# Side-chain replacements in a minibinder against an aldehyde-activating protein

The target, an aldehyde-activating protein from Alphaproteobacteria, or possibly one domain of it: MERMATCCCGALSMATIGEPIKISACHCRSCQKRTGSAFSVAVFFDRENARPRGPSEMFTRLGDSGLPVDFHFCPSCASTLFWYPKFRPAWVGVAIGCFDDHAFVPTQAVYEHERLEWAQIQLRSN

The starting binder, 70 residues long: QTVGQQFLARQLRAFGVRGFTDEALRRLDAIKQGPRAFTRLATQVAMRGGLSRRAARRAVSLIEDKDLMI

Structure prediction before any mutation:
């Protein structure tokens, strides 16, 4: 199944094929600050099943293991559409909110000790 | 001890895994970019450290997530 994720202005996009490897929410403070929201939800694909198009700029952060994550954002509208984690170099993370398809549901969440008390996510079982 | 080994030790302890060695941490850190090898070894370490198979697989999946997005 082919799906499309786009930045706010439409200039940067990601076409994906097939089902995601994993859908996870992250409540850490870095994700809160990076997104300007209560949490981040990532949809992970094998990079071979994901094709980005359009202009992006990159920003690199170090994860807690010391390995970098390369975030790609649209220079026209600032949406951080996708990122490449070196911990899993064959994977790409895509921002759930940028997909036209709204069927994705996270199956797990991490850094729950940093979760805003009101930001409770109904996770899909299994 | 590397930053990666320190991270893995903190995560394993947080999930209640006991008795893992510095050698186990070195091996996990060395293979962490190989998902199949990492998952297999980390699950074995967690089970030997007291977790059921189901709890070990869940713990490993959550550990991976903590470094996939920041």
């Amino acid at each position: 199944m082919e799906r499309m994720a786009t930045c706010c202005c439409g200039a940067l996009s990601m076409a994906t094929i097939g089902e995601p490897i994993k859908i996870s929410a992250c409540h850490c403070r870095s994700c809160q600050k990076r997104t300007g929201s209560a949490f981040s939800v990532a949809v992970f694909f094998d990079r071979e099943n994901a094709r980005p198009r359009g202009p992006s700029e990159m920003f690199t952060r170090l994860g807690d293991s010391g390995l970098p994550v390369d975030f790609h954002f649209c220079p026209s509208c600032a949406s951080t559409l996708f990122w490449y984690p070196k911990f899993r170099p064959a994977w790409v993370g895509v921002a759930i909110g940028c997909f036209d398809d709204h069927a994705f549901v996270p199956t797990q969440a991490v850094y729950e000790h940093e979760r805003l008390e009101w930001a409770q996510i109904q996770l899909r079982s299994n | 001890q590397t930053v990666g080994q320190q991270f893995l030790a903190r995560q394993l302890r947080a999930f209640g895994v006991r008795g893992f060695t510095d050698e186990a941490l070195r091996r996990l850190d060395a293979i962490k970019q190989g998902p199949r090898a990492f998952t297999r070894l980390a699950t074995q370490v967690a089970m030997r450290g007291g977790l059921s198979r189901r709890a070990a697989r869940r713990a490993v999946s959550l550990i991976e997530d903590k470094d996939l997005m920041i």

The site is a face of the target's β-strands, carrying Lys22, Ser24, Phe44, Gln108 and Val110, flanked by loops at Asp64–Ser65 and Lys86–Pro89. The binder lays the end of its fourth helix on the strands, while its first helix, its third helix and the loop before the third meet the flanks. All structures and binding outcomes here are predicted by a model rather than measured.

Step 1. Lys32 to Val replaces a binder loop residue that rests against target Leu67 and Phe87 and hydrogen-bonds through its backbone to Arg88. The model suggests that this leaves affinity lower than before, so the starting design remains the running best. The variant cannot be placed reliably on the target; perhaps valine is too short to reach the surface that lysine covers.

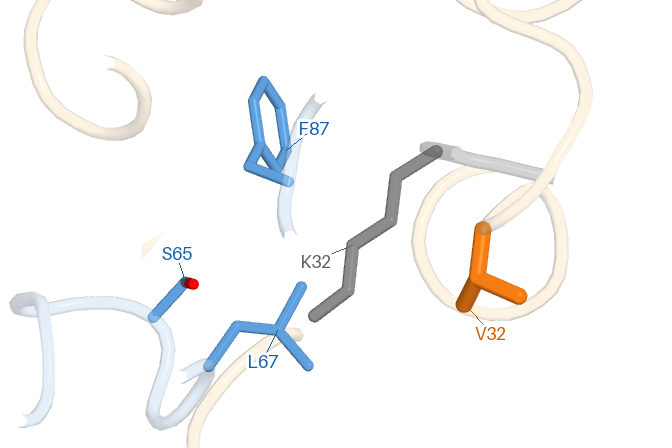
Lys32 to Val, overlaid on the earlier pose, with the old side chain gray, the new one orange and target Ser65, Leu67 and Phe87 blue. Only one of the repeated predictions is pictured each time, with dashes for its possible hydrogen bonds; the discussion ignores those that don't recur across predictions.

Step 2. Glu64 to Asn, in binder helix 4, changes a residue that forms salt bridges with target Lys22 and Arg88 and leans on Phe87. With this replacement, recognition of the target is expected to deteriorate. No dependable complex emerges, plausibly because a shorter, neutral amide cannot replace the charge pairing.

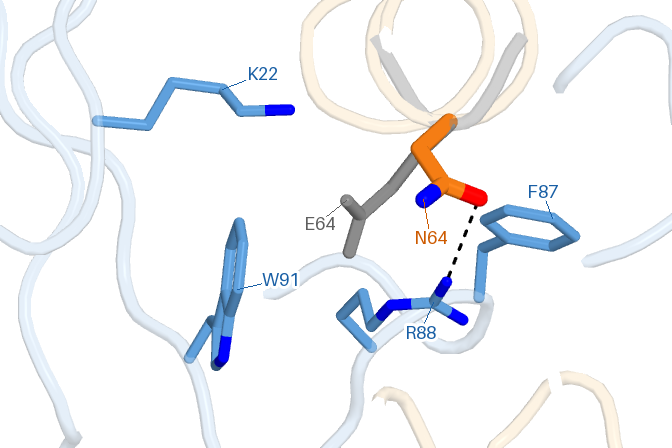
Glu64 to Asn, beside target Lys22, Phe87, Arg88 and Trp91.

Step 3. Leu62 to Pro alters a helix 4 residue lying against target Gln108 and Val110. Introduced into the binder, it severely compromises predicted affinity. The binding mode becomes uncertain. Proline lacks a backbone NH and probably distorts the helix that carries much of the interface.

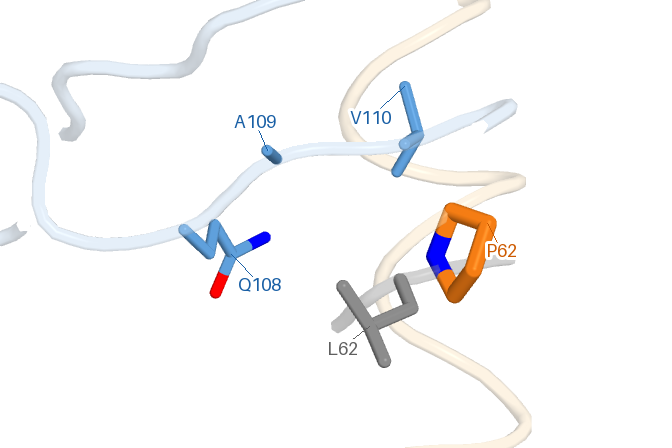
Leu62 to Pro, overlaid on the earlier pose, with target Gln108, Ala109 and Val110.

Step 4. Lys32 to Phe puts a ring where the binder's lysine meets target Leu67 and Phe87. Set against the running best, the variant is a weaker binder in the model. It has no trustworthy placement, which suggests that hydrophobic neighbours alone do not make a ring suitable here.

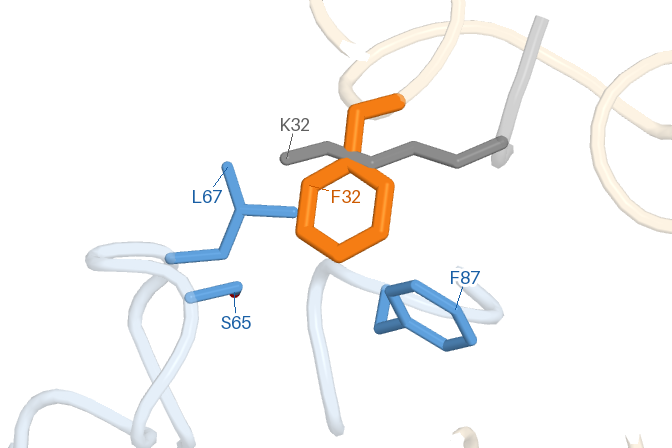
Lys32 to Phe, near target Ser65, Leu67 and Phe87.

Step 5. Val3 to Thr introduces a hydroxyl in binder helix 1, where valine touches target Ser65. Predicted affinity is maintained, and the replacement is not kept. Threonine only grazes target Asp64. Elsewhere, binder Thr39 gains a hydrogen bond to target Arg88 while binder Gln33 loses its bond to target Lys86, among shifts that may cancel out.

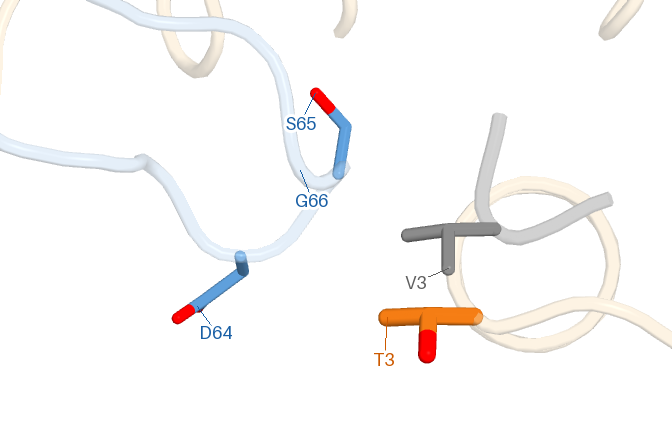
Val3 to Thr, beside target Asp64, Ser65 and Gly66.

Step 6. Asp65 to Asn neutralizes a helix 4 residue that pairs with target Lys22, hydrogen-bonds to Ser24 and Gln108, and touches Val110. The computed result is a large regression from the running best, with no credible bound arrangement. Since the two side chains are nearly the same size, the carboxylate's charge and acceptor oxygens are probably what matter.

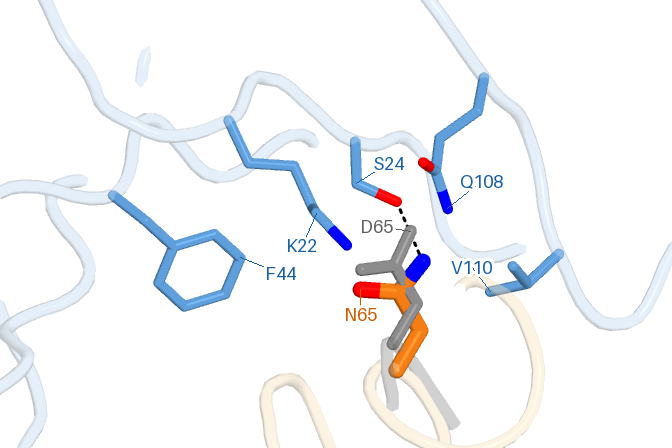
Asp65 to Asn, among target Lys22, Ser24, Phe44, Gln108 and Val110.

Step 7. Lys32 to Tyr offers a ring with a polar tip at the binder's contact with target Leu67 and Phe87. The model suggests that affinity falls, and it cannot settle on a complex. The hydroxyl apparently does not make up for losing lysine's flexibility or charge.

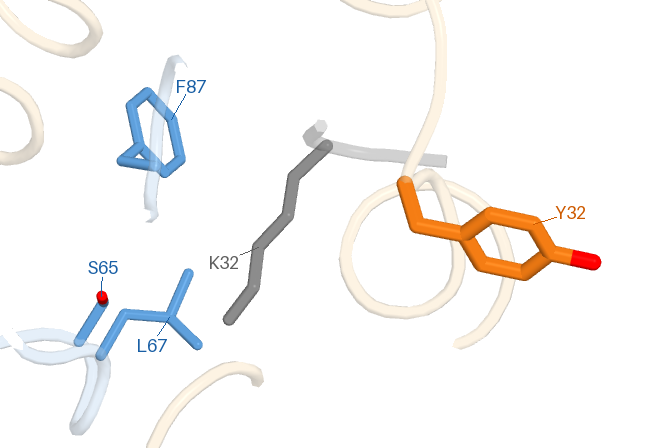
Lys32 to Tyr, overlaid on the earlier pose, with target Ser65, Leu67 and Phe87.

Step 8. Phe38 to Val shrinks the helix 3 residue that sits against target Phe87. Should it be made, recognition is predicted to deteriorate sharply. The binder's position is no longer well defined. Valine likely falls short of the target's ring, and may also loosen the binder's own packing.

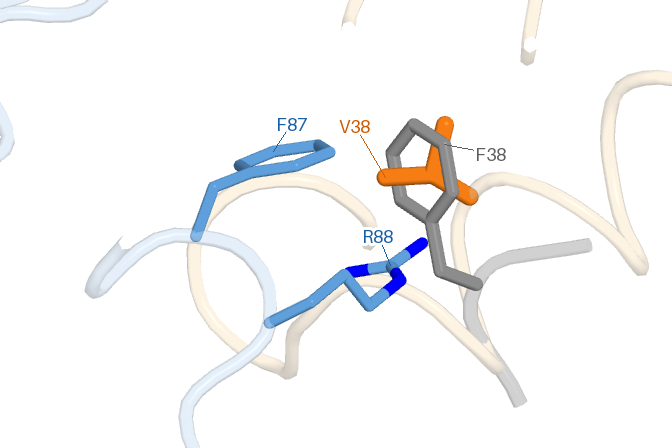
Phe38 to Val, overlaid on the earlier pose, with target Phe87 and Arg88.

Step 9. Gly4 to Phe adds a side chain in helix 1, where glycine makes only a backbone-to-backbone hydrogen bond with target Ser65. The replacement gives an improved predicted affinity and becomes the running best. The bond survives, and the ring lies against target Ser65, Leu67 and Phe87, probably burying more hydrophobic surface. Other contacts shift: binder Lys32 leaves target Phe87, and binder Ser61 and Glu64 lose their side-chain links to target Lys22.

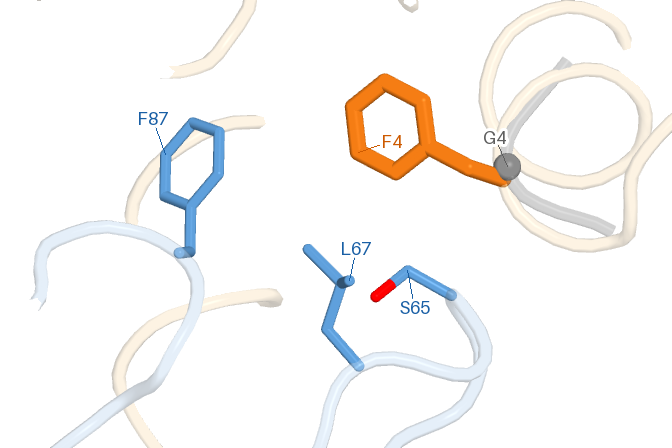
Gly4 to Phe, with target Ser65, Leu67 and Phe87.

Step 10. Leu62 to Trp enlarges the binder's contact residue over target Gln108 and Val110. Against the running best, now carrying Phe4, this is predicted to be a weaker binder. Tryptophan touches target Val110 and Tyr111 but leaves Gln108, and binder Asp65 and Lys66 lose packing against target Gln108 and Val110, respectively. The indole may push its helical neighbours out of place.

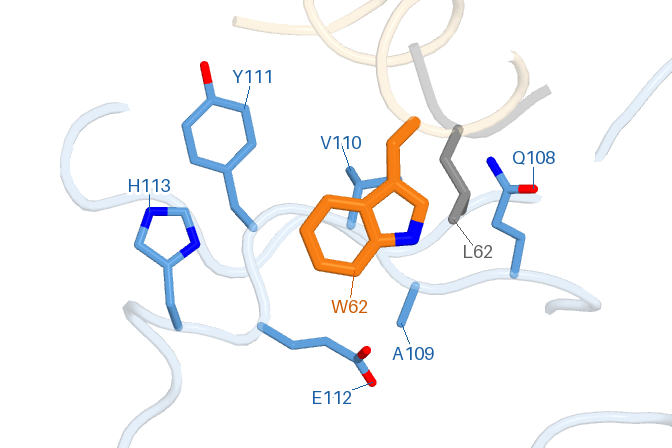
Leu62 to Trp, alongside the target stretch from Gln108 to His113.

Step 11. Glu64 to Leu changes a binder residue that now touches target Phe87 and forms a salt bridge with Arg88 alone. Computed affinity worsens. Leucine keeps the Phe87 contact but cannot pair with the arginine, and packing shifts around the binder's C terminus. Together with the asparagine variant, this points to a need for negative charge.

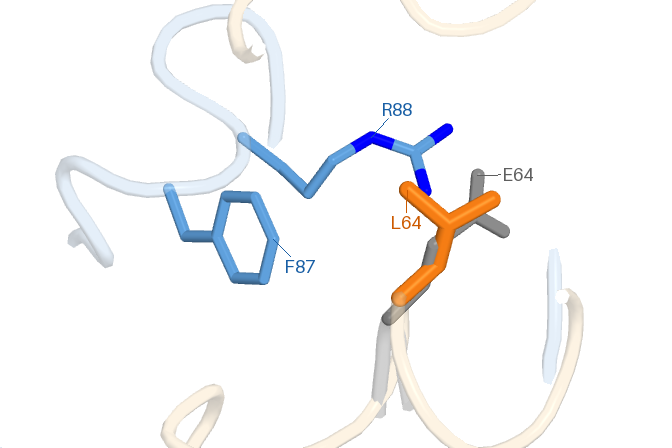
Glu64 to Leu, beside target Phe87 and Arg88.

Step 12. Ile70 to Gln changes the binder's last residue, which lies against target Arg61, Leu62, Gly63, Val69 and Phe71 and shares a backbone hydrogen bond with Cys31. The prediction is a large improvement on the running best, and Gln70 is carried forward. It sits against target Cys28, Gly63, Asp64 and Tyr111, hydrogen-bonding to Tyr111 and to both the side chain and backbone of Asp64, while its own backbone bonds to Arg61. This polar network probably anchors the chain end more precisely than the hydrophobic contacts do.

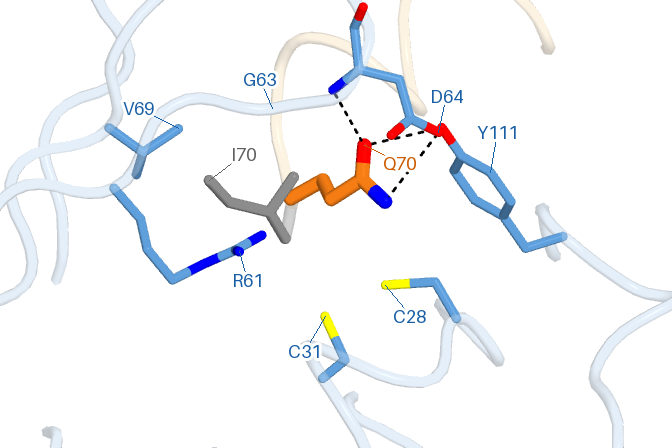
Ile70 to Gln, among target Cys28, Cys31, Arg61, Gly63, Asp64, Val69 and Tyr111.

Step 13. Val3 to Ala trims a helix 1 residue that now touches target Gly66. The model suggests that affinity stays about where it was, and valine is retained. Alanine just brushes target Ser65 and Gly66. As with threonine, the result implies that this side chain contributes little.

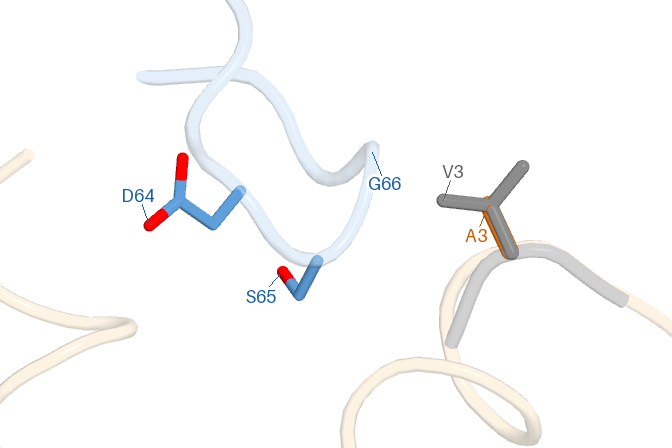
Val3 to Ala, near target Asp64, Ser65 and Gly66.

Step 14. Asp67 to Ile, in helix 4, replaces a residue that hydrogen-bonds to target Ser65 and touches Phe87. Recognition is expected to improve, and this variant becomes the running best. Isoleucine nestles against both residues, although binder Phe4 loses contact with target Phe87 and binder Leu68 its backbone bond to target Trp83. A nonpolar group probably suits the neighbouring ring better than a carboxylate, which is costly to strip of water.

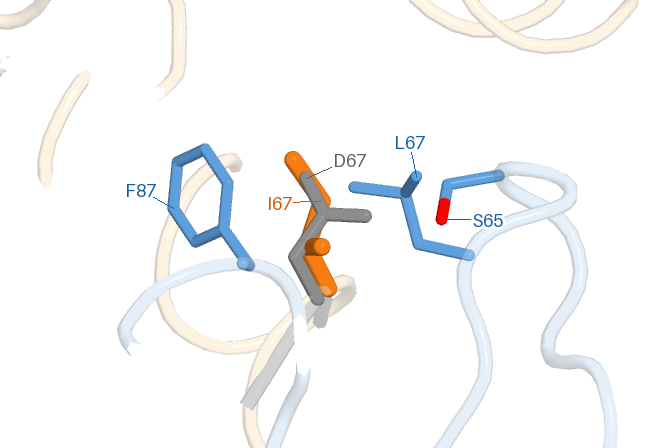
Asp67 to Ile, with target Ser65, Leu67 and Phe87.

Step 15. Pro35 to Glu places an acid in helix 3, where proline rests on target Arg88. Predicted affinity is conserved, so proline stays. Glutamate keeps that contact and adds packing and a hydrogen bond with target Trp91. The contacts do not explain why no benefit follows.

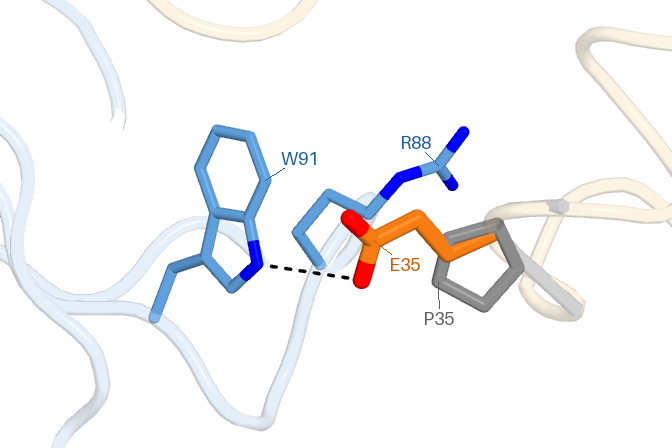
Pro35 to Glu, beside target Arg88 and Trp91.

Step 16. Lys32 to Glu reverses the charge of the binder residue that still touches target Leu67 and bonds through its backbone to Arg88. The variant is modelled as a weaker binder than the running best. Glutamate makes no consistent target contact, and binder Gln33 loses its bond to the backbone of target Lys86. Taken together, the replacements here suggest that the loop benefits from lysine's combination of reach, flexibility and positive charge.

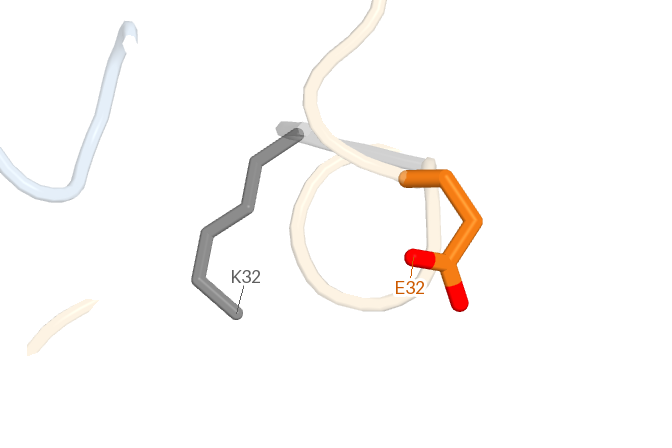
Lys32 to Glu, with the old binder overlaid on the new pose and no target residue close enough to draw.

Step 17. Leu68 to Phe enlarges a helix 4 residue held among target Phe44, Pro85, Phe87, Arg88 and Trp91. Affinity, as computed, worsens. The ring keeps most of these neighbours but loses Pro85 and reaches target Lys22. The pocket seems to fit a branched side chain better than a larger, flat one.

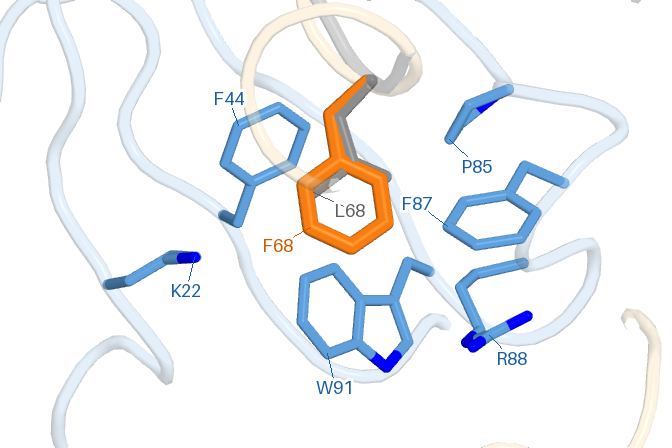
Leu68 to Phe, among target Lys22, Phe44, Pro85, Phe87, Arg88 and Trp91.

Step 18. Gln33 to Val changes the binder loop residue that hydrogen-bonds to the backbone of target Lys86. The prediction shows essentially no change from the running best, and glutamine stays. Valine touches target Phe87 and Pro89, and binder Lys32 regains target Phe87, so new packing may offset the lost bond.

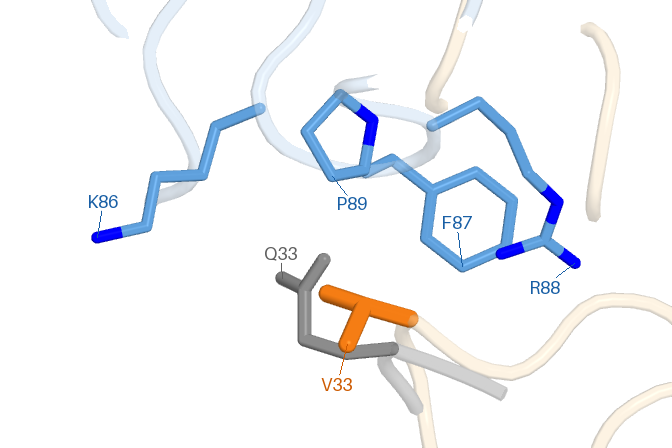
Gln33 to Val, beside target Lys86, Phe87, Arg88 and Pro89.

Step 19. Met69 to Leu alters the helix 4 residue spread over target Ser24, Ala25, Cys26, Ser40, Ala42 and Phe44. The model suggests that affinity is about the same, and methionine is retained. Leucine loses Ala25 and Ser40, keeps the rest and gains a bond from its backbone to target Arg61. It apparently covers enough of the same patch.

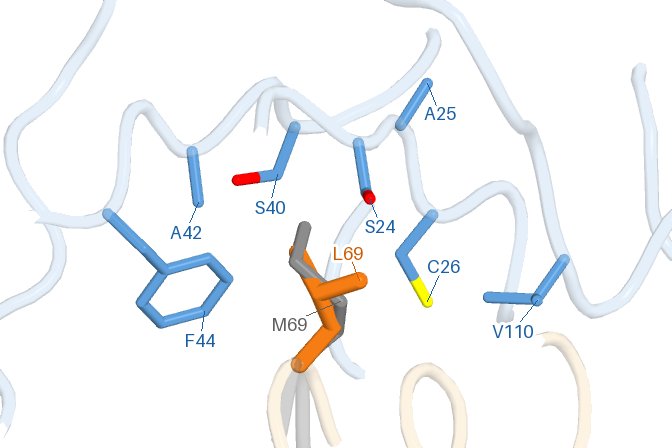
Met69 to Leu, with target Ser24, Ala25, Cys26, Ser40, Ala42, Phe44 and Val110.

The best design overall combines Gly4 to Phe, Asp67 to Ile and Ile70 to Gln. It has a confidently modelled interface and is predicted to bind far better than the start.

Its sequence: QTVFQQFLARQLRAFGVRGFTDEALRRLDAIKQGPRAFTRLATQVAMRGGLSRRAARRAVSLIEDKILMQ

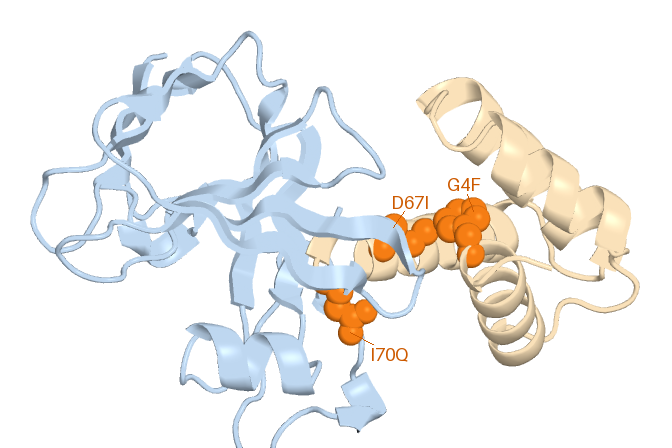
The whole final complex, with the target pale blue, the binder pale orange and the side chains that differ from the start as orange spheres.

The predictions favor an interface centred on the end of binder helix 4. Its polar anchors are Asp65, facing target Lys22, Ser24 and Gln108; Glu64, paired with target Arg88; and the terminal Gln70, bonded to target Asp64 and Tyr111. Between them, medium-sized nonpolar side chains fare best: leucine at binder positions 62 and 68, isoleucine at 67, and methionine or leucine at 69.

Around target Leu67 and Phe87, the predictions favor phenylalanine at binder positions 4 and 38 and lysine at 32. Binder positions 3, 33 and 35 tolerate the replacements tried. The changes to avoid, on this computed evidence, are neutralizing binder Glu64 or Asp65, putting proline at 62, enlarging Leu62 or Leu68 to an aromatic, shrinking Phe38, and giving position 32 a short, aromatic or acidic side chain.